# Antibody Fv variants against a Methylococcales cupin

The target was a quercetin dioxygenase-like cupin family protein from Methylococcales.

Target sequence: MLKIPTTGLITAALSTLFLAGPHTVFAEPKTGFNRTVLLEKKLELPSPSIDTKMIRVEFPPAFKTPWHTHEGPGPRYVVKGTLKVVEGGKTNTYSAGQVFWETGDLMSVENIGDNVAELIIFELAPTK

Starting Fv, numbered sequentially along each chain: VH: EVQLVESGGGLVKPGGSLRLSCAASGFISRNVWEHWVRQTPEKRLEWVATIRVIDNKKYFPDSVKGRFTISRDNAKNSLYLQMNSLRAEDTAVYYCARIKFSLRNSGPTIDVVWGQGTTVTVSS VL: DIVMTQTPLSLSVTPGQPASISCKSSQRLEEKDPDGPLNWYLQKPGQSPQLLIYYASTRDSGVPDRFSGSGSGTDFTLKISRVEAEDVGVYYCMQIFKNPYTFGGGTKVEIK

Structure prediction before any mutation:
Amino acid sequence: MLKIPTTGLITAALSTLFLAGPHTVFAEPKTGFNRTVLLEKKLELPSPSIDTKMIRVEFPPAFKTPWHTHEGPGPRYVVKGTLKVVEGGKTNTYSAGQVFWETGDLMSVENIGDNVAELIIFELAPTK
Amino acid sequence: EVQLVESGGGLVKPGGSLRLSCAASGFISRNVWEHWVRQTPEKRLEWVATIRVIDNKKYFPDSVKGRFTISRDNAKNSLYLQMNSLRAEDTAVYYCARIKFSLRNSGPTIDVVWGQGTTVTVSS
Amino acid sequence: DIVMTQTPLSLSVTPGQPASISCKSSQRLEEKDPDGPLNWYLQKPGQSPQLLIYYASTRDSGVPDRFSGSGSGTDFTLKISRVEAEDVGVYYCMQIFKNPYTFGGGTKVEIK
Repeated sequence: MLKIPTTGLITAALSTLFLAGPHTVFAEPKTGFNRTVLLEKKLELPSPSIDTKMIRVEFPPAFKTPWHTHEGPGPRYVVKGTLKVVEGGKTNTYSAGQVFWETGDLMSVENIGDNVAELIIFELAPTK
Repeated sequence: EVQLVESGGGLVKPGGSLRLSCAASGFISRNVWEHWVRQTPEKRLEWVATIRVIDNKKYFPDSVKGRFTISRDNAKNSLYLQMNSLRAEDTAVYYCARIKFSLRNSGPTIDVVWGQGTTVTVSS
Repeated sequence: DIVMTQTPLSLSVTPGQPASISCKSSQRLEEKDPDGPLNWYLQKPGQSPQLLIYYASTRDSGVPDRFSGSGSGTDFTLKISRVEAEDVGVYYCMQIFKNPYTFGGGTKVEIK
């Protein structure tokens, strides 16, 4: 769930971690370990046992889901595209790299972009 | 088949309190919303409390917020409505209801079950 | 809270004739989508309410096809193409767009 930034550059030159005098071309944009919290949420659940599910959803252009709810709340991560989300009477738009939390209210999701959109859903549900 | 049976209604004076119960049979409590709905003598319907079973998220209309609370006992599969600071306008038949939302490849469905109701009268 | 306004308050209908009930919301339930988050219920005399139509236009299981729902945004309609004696009762719309859910004031349908 944590995003680690990647630089699209090659090369693992260990000596570039040091006082490189002149411009090693790739020293700066290289592979720094980086940790960014995308979402933090406290959740009250009625059970100490949780089933978890990760679901990949692909949305054709202009596709809009019917109204629905999910079995469990949890974070959703937009892999690509742009999604308009209506939940609990509120409308928000999310694009690639963004995360949002579904609260379990009645919702609908629409791909408002021109290309296929992809969403990863992480559901947190009590074990029965 | 799911059945809901309410109990705990009765006569109470203004300012008093009453606790309603709703016993459910024959279902597993997942992805279900449970509600208390009241019907006034004028036949108006009003949702007065809502709980999402899976995570205990709760909603109340302004008319009862702060006076009513909703809870459930998962072991007994029972839903409760605690009503405090009762007023004459709270006089109604109180129903419990369950709504299950589903989304399948064949489309969305809603299953709704109502109890038979229990009468609450707030009068001196 | 979202206010739902139903009209008319009552209908007296000759058997076999159509009936139409309007439900308007105080704010848009959704913009321009075909399946609004709105349900219709019928309460027959002496009974608990029963779901008829959900998501504005989808009939619940066992509901006759003479019942149809339509509408979006703020304006929703329930139609009964041919009223029968068993259709007598009070009809309610209810929005499920935003908690707390709210009902219309009801429309009493009678046979004359």

Every structure and binding outcome below is a prediction from a modelled interface, and none was measured.

## Light-chain P37Q

Light-chain P37Q was predicted to diminish binding sharply. In the starting design, this CDR-L1 proline rested against target W67; with glutamine, no reliable complex could be modelled. A flexible, polar side chain may have replaced neither proline's contact with the aromatic ring nor its restraint on the loop.

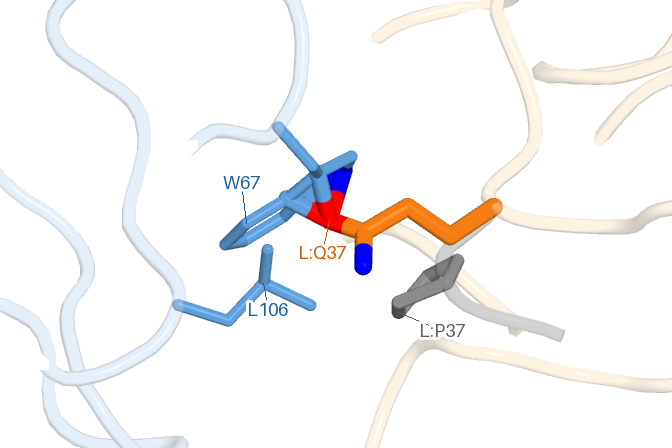
Light-chain P37Q beside target W67 and L106, with the old side chain gray, the new one orange and target residues blue. The close-ups each come from a single predicted structure, whose polar contacts are dashed; the text counts only contacts that most of the models share.

## Heavy-chain V53L+P108F and light-chain P37M+F97Q

Heavy-chain V53L+P108F with light-chain P37M+F97Q gave a much poorer predicted binder. Heavy-chain V53 had only grazed target P46, while P108 lay against target P66. Light-chain P37 and F97 had both met target W67, and F97 also contacted V86 and G89, sharing a backbone hydrogen bond with the latter. The variant's placement was uncertain, and no single edit could be blamed.

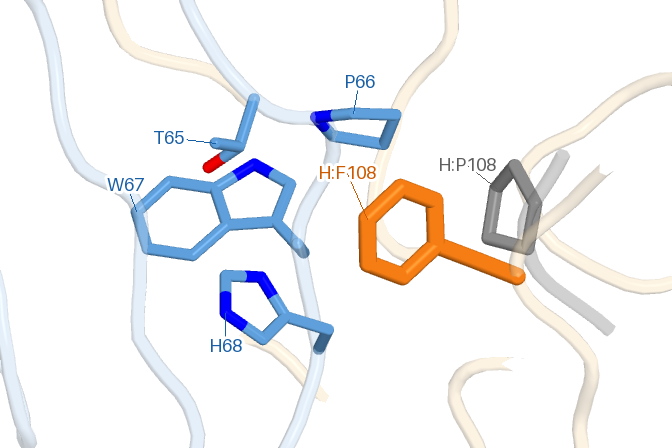
Heavy-chain P108F with target T65, P66, W67 and H68.

## Heavy-chain L103T

Heavy-chain L103T left predicted binding essentially unchanged and was not kept. The CDR-H3 leucine had contacted target P66 and H68, whereas threonine only brushed H68. Either that packing mattered little, or a new contact between heavy-chain R52 and target T103 compensated.

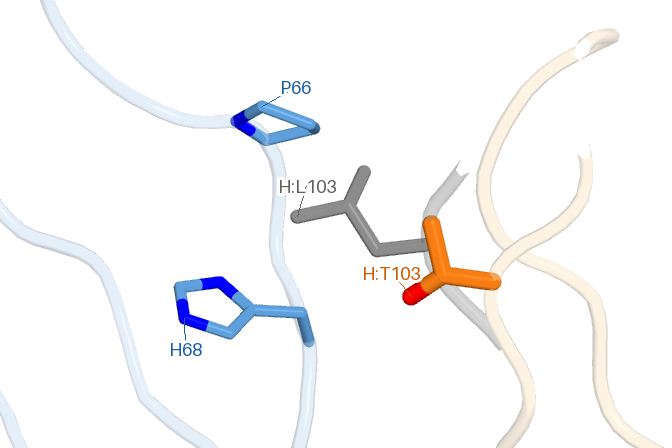
Heavy-chain L103T beside target P66 and H68.

## Heavy-chain I54K+F101Y and light-chain D33E+P37K

The modelled interaction became far weaker with heavy-chain I54K+F101Y and light-chain D33E+P37K. Heavy-chain I54 had touched target E71 and P126, heavy-chain F101 had met target T69 and L106, and light-chain D33 had formed a salt bridge with target K64. No dependable structure emerged. Placing lysines at two nonpolar positions, including the one facing target W67, was a plausible but unisolated cause.

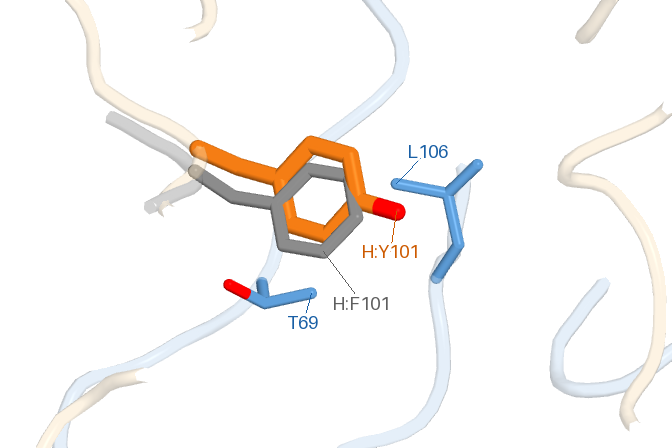
Heavy-chain F101Y, laid onto the earlier design's pose, with target T69 and L106.

## Light-chain P37V

Light-chain P37V was computed to be unfavorable. The model could not place this variant reliably, leaving valine's contact with target W67 unknown. Because valine is also small and nonpolar, the result suggested that proline's ring shape or backbone restraint mattered beyond hydrophobicity.

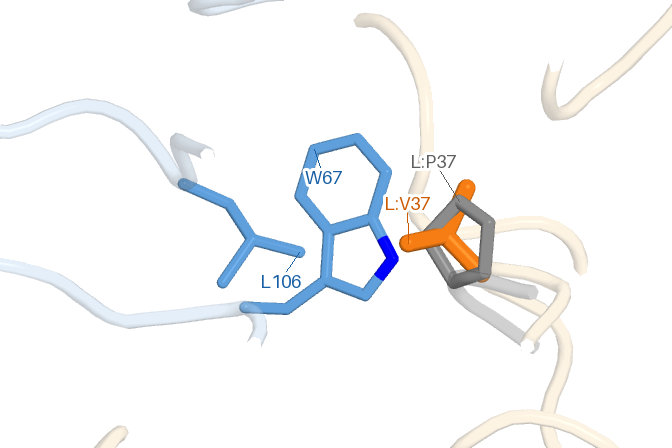
Light-chain P37V near target W67 and L106.

## Heavy-chain P108L

Heavy-chain P108L was expected to hurt binding. The CDR-H3 proline had sat against target P66, and the leucine variant had no well-defined binding mode. A larger side chain may have fitted poorly so close to the target loop.

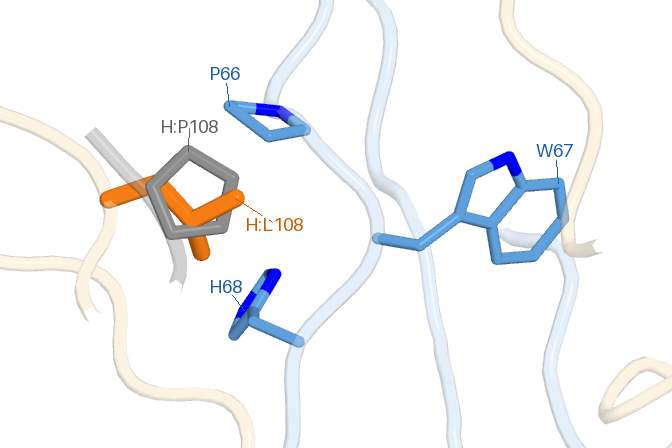
Heavy-chain P108L with target P66, W67 and H68.

## Heavy-chain N31R+F101R

Heavy-chain N31R+F101R made a poorer predicted binder. N31 had skimmed target T69, H70 and E71, while F101 leaned on target T69 and L106. Exchanging that aromatic packing for a charged group may have been costly, but the complex was uncertain and neither edit was tested alone.

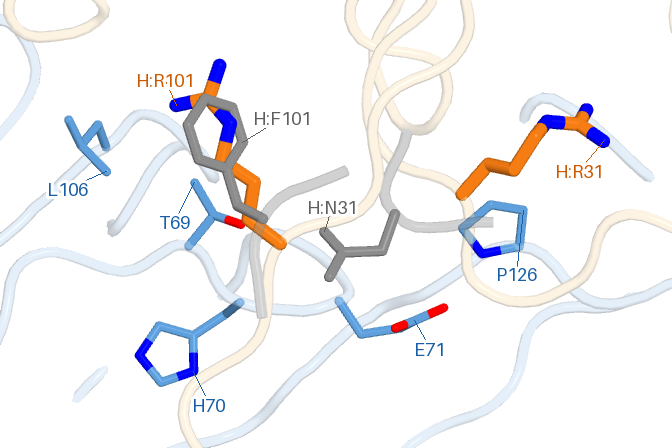
Heavy-chain N31R+F101R among target T69, H70, E71, L106 and P126.

## Heavy-chain N56Y+P108S

Heavy-chain N56Y+P108S was predicted to boost binding, and this variant replaced the starting design as the current lead. In CDR-H2, tyrosine settled against target P46, which asparagine had scarcely reached. Serine at 108 exchanged packing against target P66 for a hydrogen bond to the backbone of target W67, something proline's side chain cannot form. Heavy-chain R30 also lost contact with the similarly charged target K128. This comparison alone could not divide the credit.

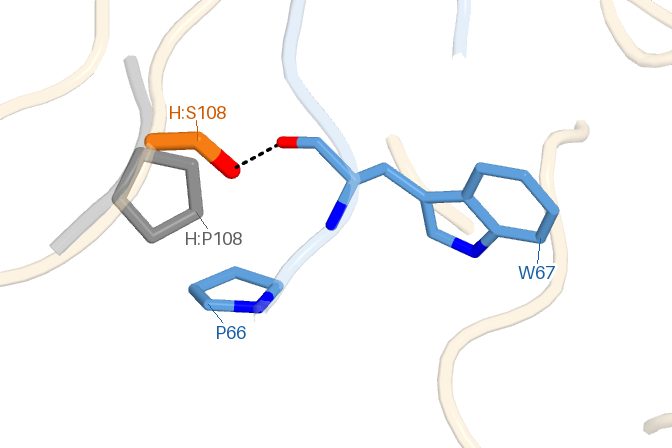
Heavy-chain P108S beside target P66 and W67.

## Light-chain L29F

Light-chain L29F was computed to be roughly neutral and was not carried forward. Leucine had made marginal contact with target W67, and phenylalanine found no consistent partner. Neighboring light-chain E30 switched its salt bridge from target K64 to K84, perhaps an even exchange.

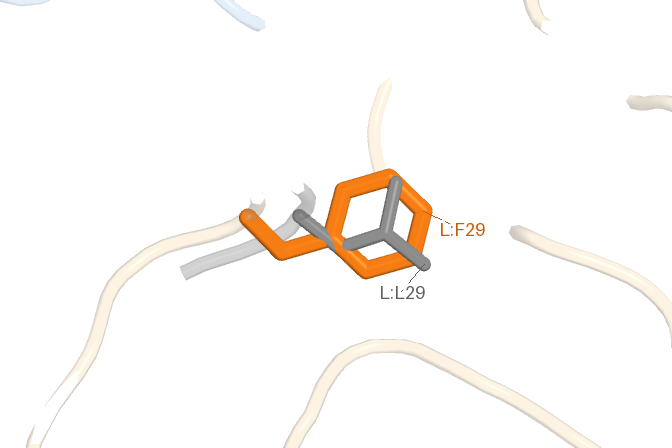
Light-chain L29F, with no target residue close enough to be drawn.

## Heavy-chain I54V

With heavy-chain I54V the modelled interaction grew stronger, making this variant the current lead. Valine kept isoleucine's contacts with target A125 and P126. Nearby, heavy-chain N31 gained a hydrogen bond to target T69, and heavy-chain R30 regained contact with target K128. Removing one carbon may have let CDR-H1 settle closer while preserving nonpolar packing.

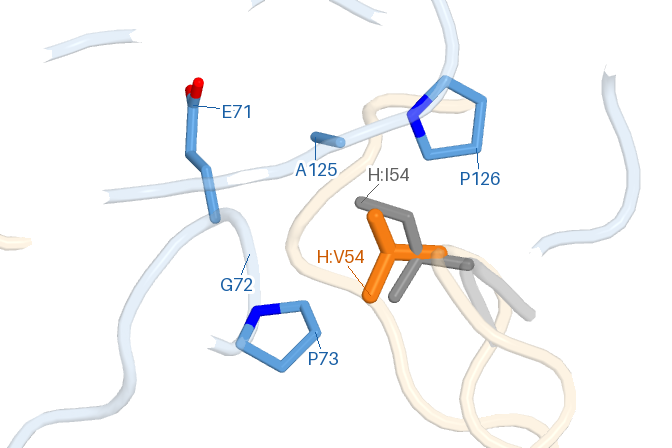
Heavy-chain I54V with target E71, G72, P73, A125 and P126.

## Heavy-chain S106L

Heavy-chain S106L made little difference to predicted binding, so the current lead stood. Serine had lacked a stable target contact, whereas leucine reached target F63. The contacts did not explain why this hydrophobic pairing brought no gain.

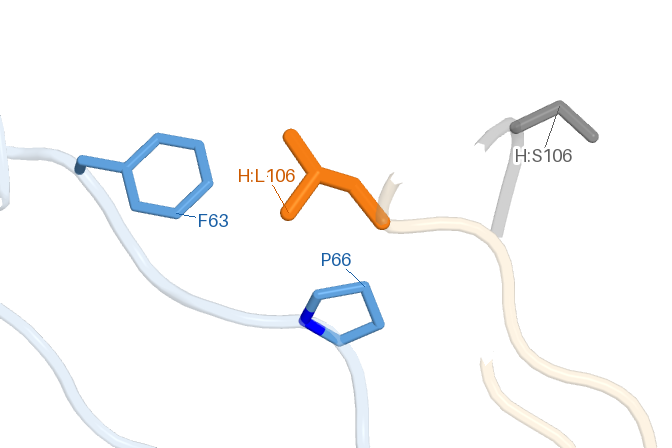
Heavy-chain S106L near target F63 and P66, with the old binder laid onto the new pose.

## Heavy-chain D55I and light-chain D35T+Y55D+F97M

Combining heavy-chain D55I with light-chain D35T+Y55D+F97M was computed to be highly unfavorable. Heavy-chain D55 had lightly touched target E44, L45, P46 and P73. All three light-chain residues had engaged target W67, D35 through a backbone hydrogen bond and Y55 and F97 through packing. Losing two aromatic neighbors of that tryptophan probably contributed, although no trustworthy structure was available to confirm it.

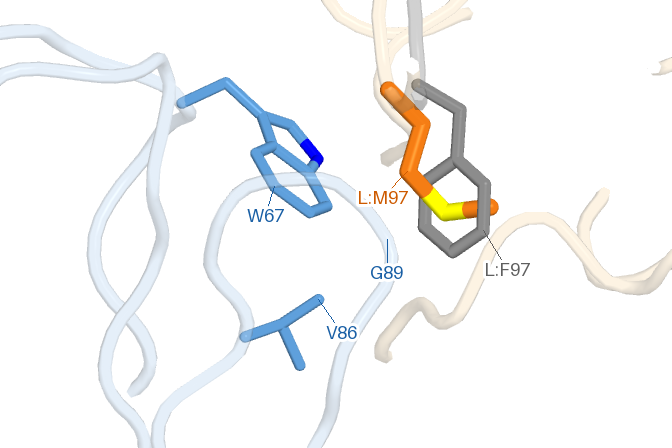
Light-chain F97M beside target W67, V86 and G89.

## Heavy-chain Y56N

The heavy-chain reversion Y56N was predicted to diminish binding. Asparagine still contacted target P46, while heavy-chain S108 gained contact with target P66 and light-chain E31 formed a salt bridge with target K84. The isolated edit thus favored tyrosine in this background, possibly because its ring offered proline a broader surface.

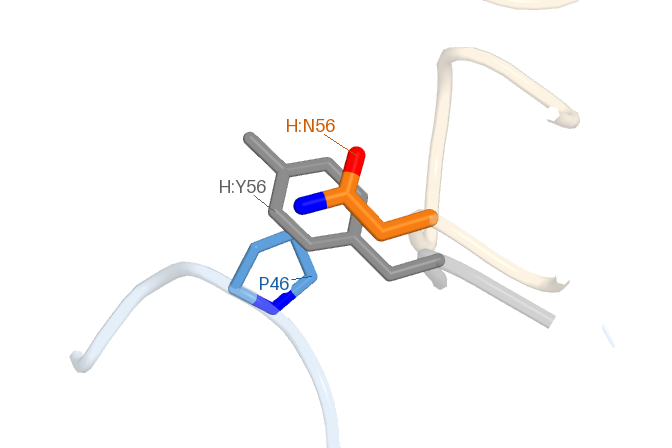
Heavy-chain Y56N next to target P46.

## Heavy-chain V54F and light-chain P37F

Heavy-chain V54F with light-chain P37F was expected to hurt binding severely. F54 added target L43, P46, P73 and L124 to valine's contacts, and F37 reached target L106 as well as W67. The Fv shifted, however. Heavy-chain W33 and R52 gained contacts with target D105, but heavy-chain N31 lost its hydrogen bond to target T69 and Y56 left target P46. The bulky rings may have displaced the Fv from a better-fitting position.

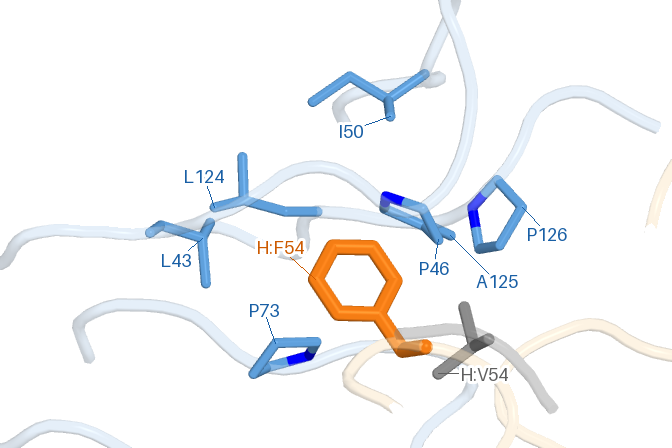
Heavy-chain V54F among target L43, P46, I50, P73, L124, A125 and P126.

## Heavy-chain Y56N+S106L+G107I and light-chain E31D

Heavy-chain Y56N+S106L+G107I with light-chain E31D produced a better predicted binder, which became the current lead. On the heavy chain, N56 stayed against target P46, L106 reached target F63, and position 107 remained without a lasting contact. Light-chain residue 31 traded a faint contact with target K84 for one with W67. Heavy-chain K57 lost its salt bridge to target D105 and gained packing against target T103.

These contacts did not explain the gain. Alone, Y56N had been unfavorable and S106L neutral, which pointed to G107I, E31D or the combination. Replacing glycine may, for instance, have stiffened CDR-H3.

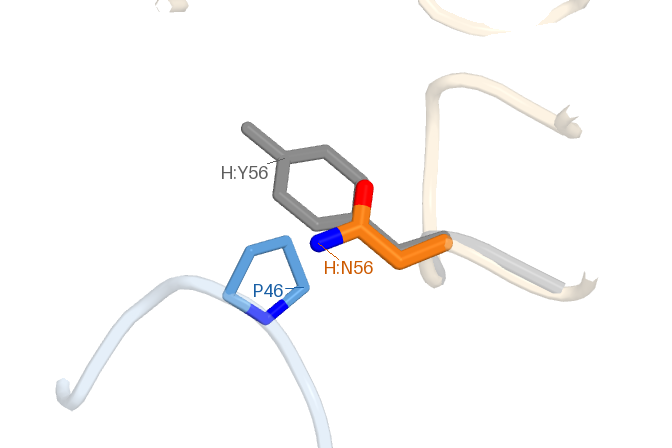
Heavy-chain Y56N with target P46.

## Heavy-chain R30A and light-chain P37Y

The modelled interaction weakened greatly with heavy-chain R30A and light-chain P37Y. Despite lying near target K128, R30 had formed salt bridges with target D51 and E71 and a hydrogen bond to the P126 backbone. Alanine's side chain could supply none of these, and tyrosine replaced the proline facing target W67. Either edit could have been responsible, and no reliable complex was obtained.

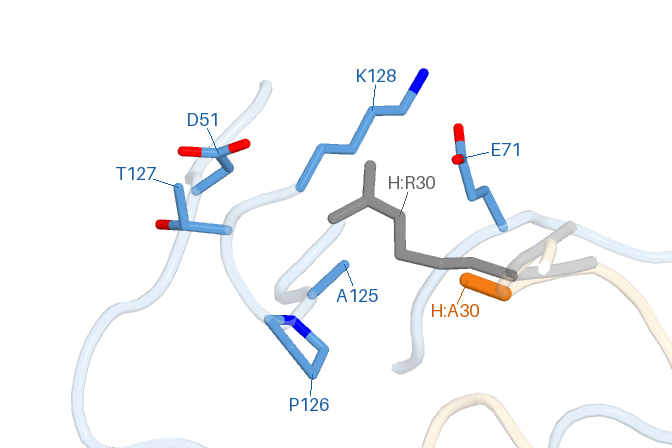
Heavy-chain R30A, laid onto the earlier design's pose, with target D51, E71, P126 and K128.

## The final design and the target's preferences

The best design carried heavy-chain I54V+S106L+G107I+P108S and light-chain E31D. It was a far better predicted binder than the start, with an interface modelled at moderate confidence.

Final sequence: VH: EVQLVESGGGLVKPGGSLRLSCAASGFISRNVWEHWVRQTPEKRLEWVATIRVVDNKKYFPDSVKGRFTISRDNAKNSLYLQMNSLRAEDTAVYYCARIKFSLRNLISTIDVVWGQGTTVTVSS VL: DIVMTQTPLSLSVTPGQPASISCKSSQRLEDKDPDGPLNWYLQKPGQSPQLLIYYASTRDSGVPDRFSGSGSGTDFTLKISRVEAEDVGVYYCMQIFKNPYTFGGGTKVEIK

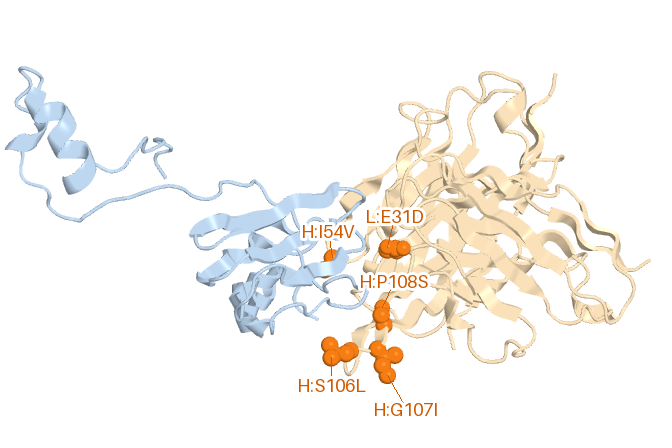
The final complex, with the target pale blue, the binder pale orange and side chains differing from the start as orange spheres.

The predictions favored surrounding target W67 with rings: light-chain P37, Y55 and F97. Evidence was firmest for P37, since every variant replacing it fared worse, including both single edits. On the heavy chain, they favored a compact nonpolar valine at 54 and supported a small hydrogen-bonding serine at 108, although serine was never tested alone. Tyrosine at 56 outperformed asparagine in isolation but was dispensable in the final combination.

The final model also paired heavy-chain R30 with target D51 and E71, heavy-chain R52 with target E102, and heavy-chain F101 with target T69 and L106. This suggested keeping both arginines and the aromatic ring, though none was tested separately. Single edits at heavy-chain 103 and 106 and light-chain 29 mattered little. The predictions argued against replacing light-chain P37 or placing a bulky hydrophobic residue at heavy-chain 108 and, less directly, against enlarging heavy-chain 54 or removing the light-chain aromatics around target W67.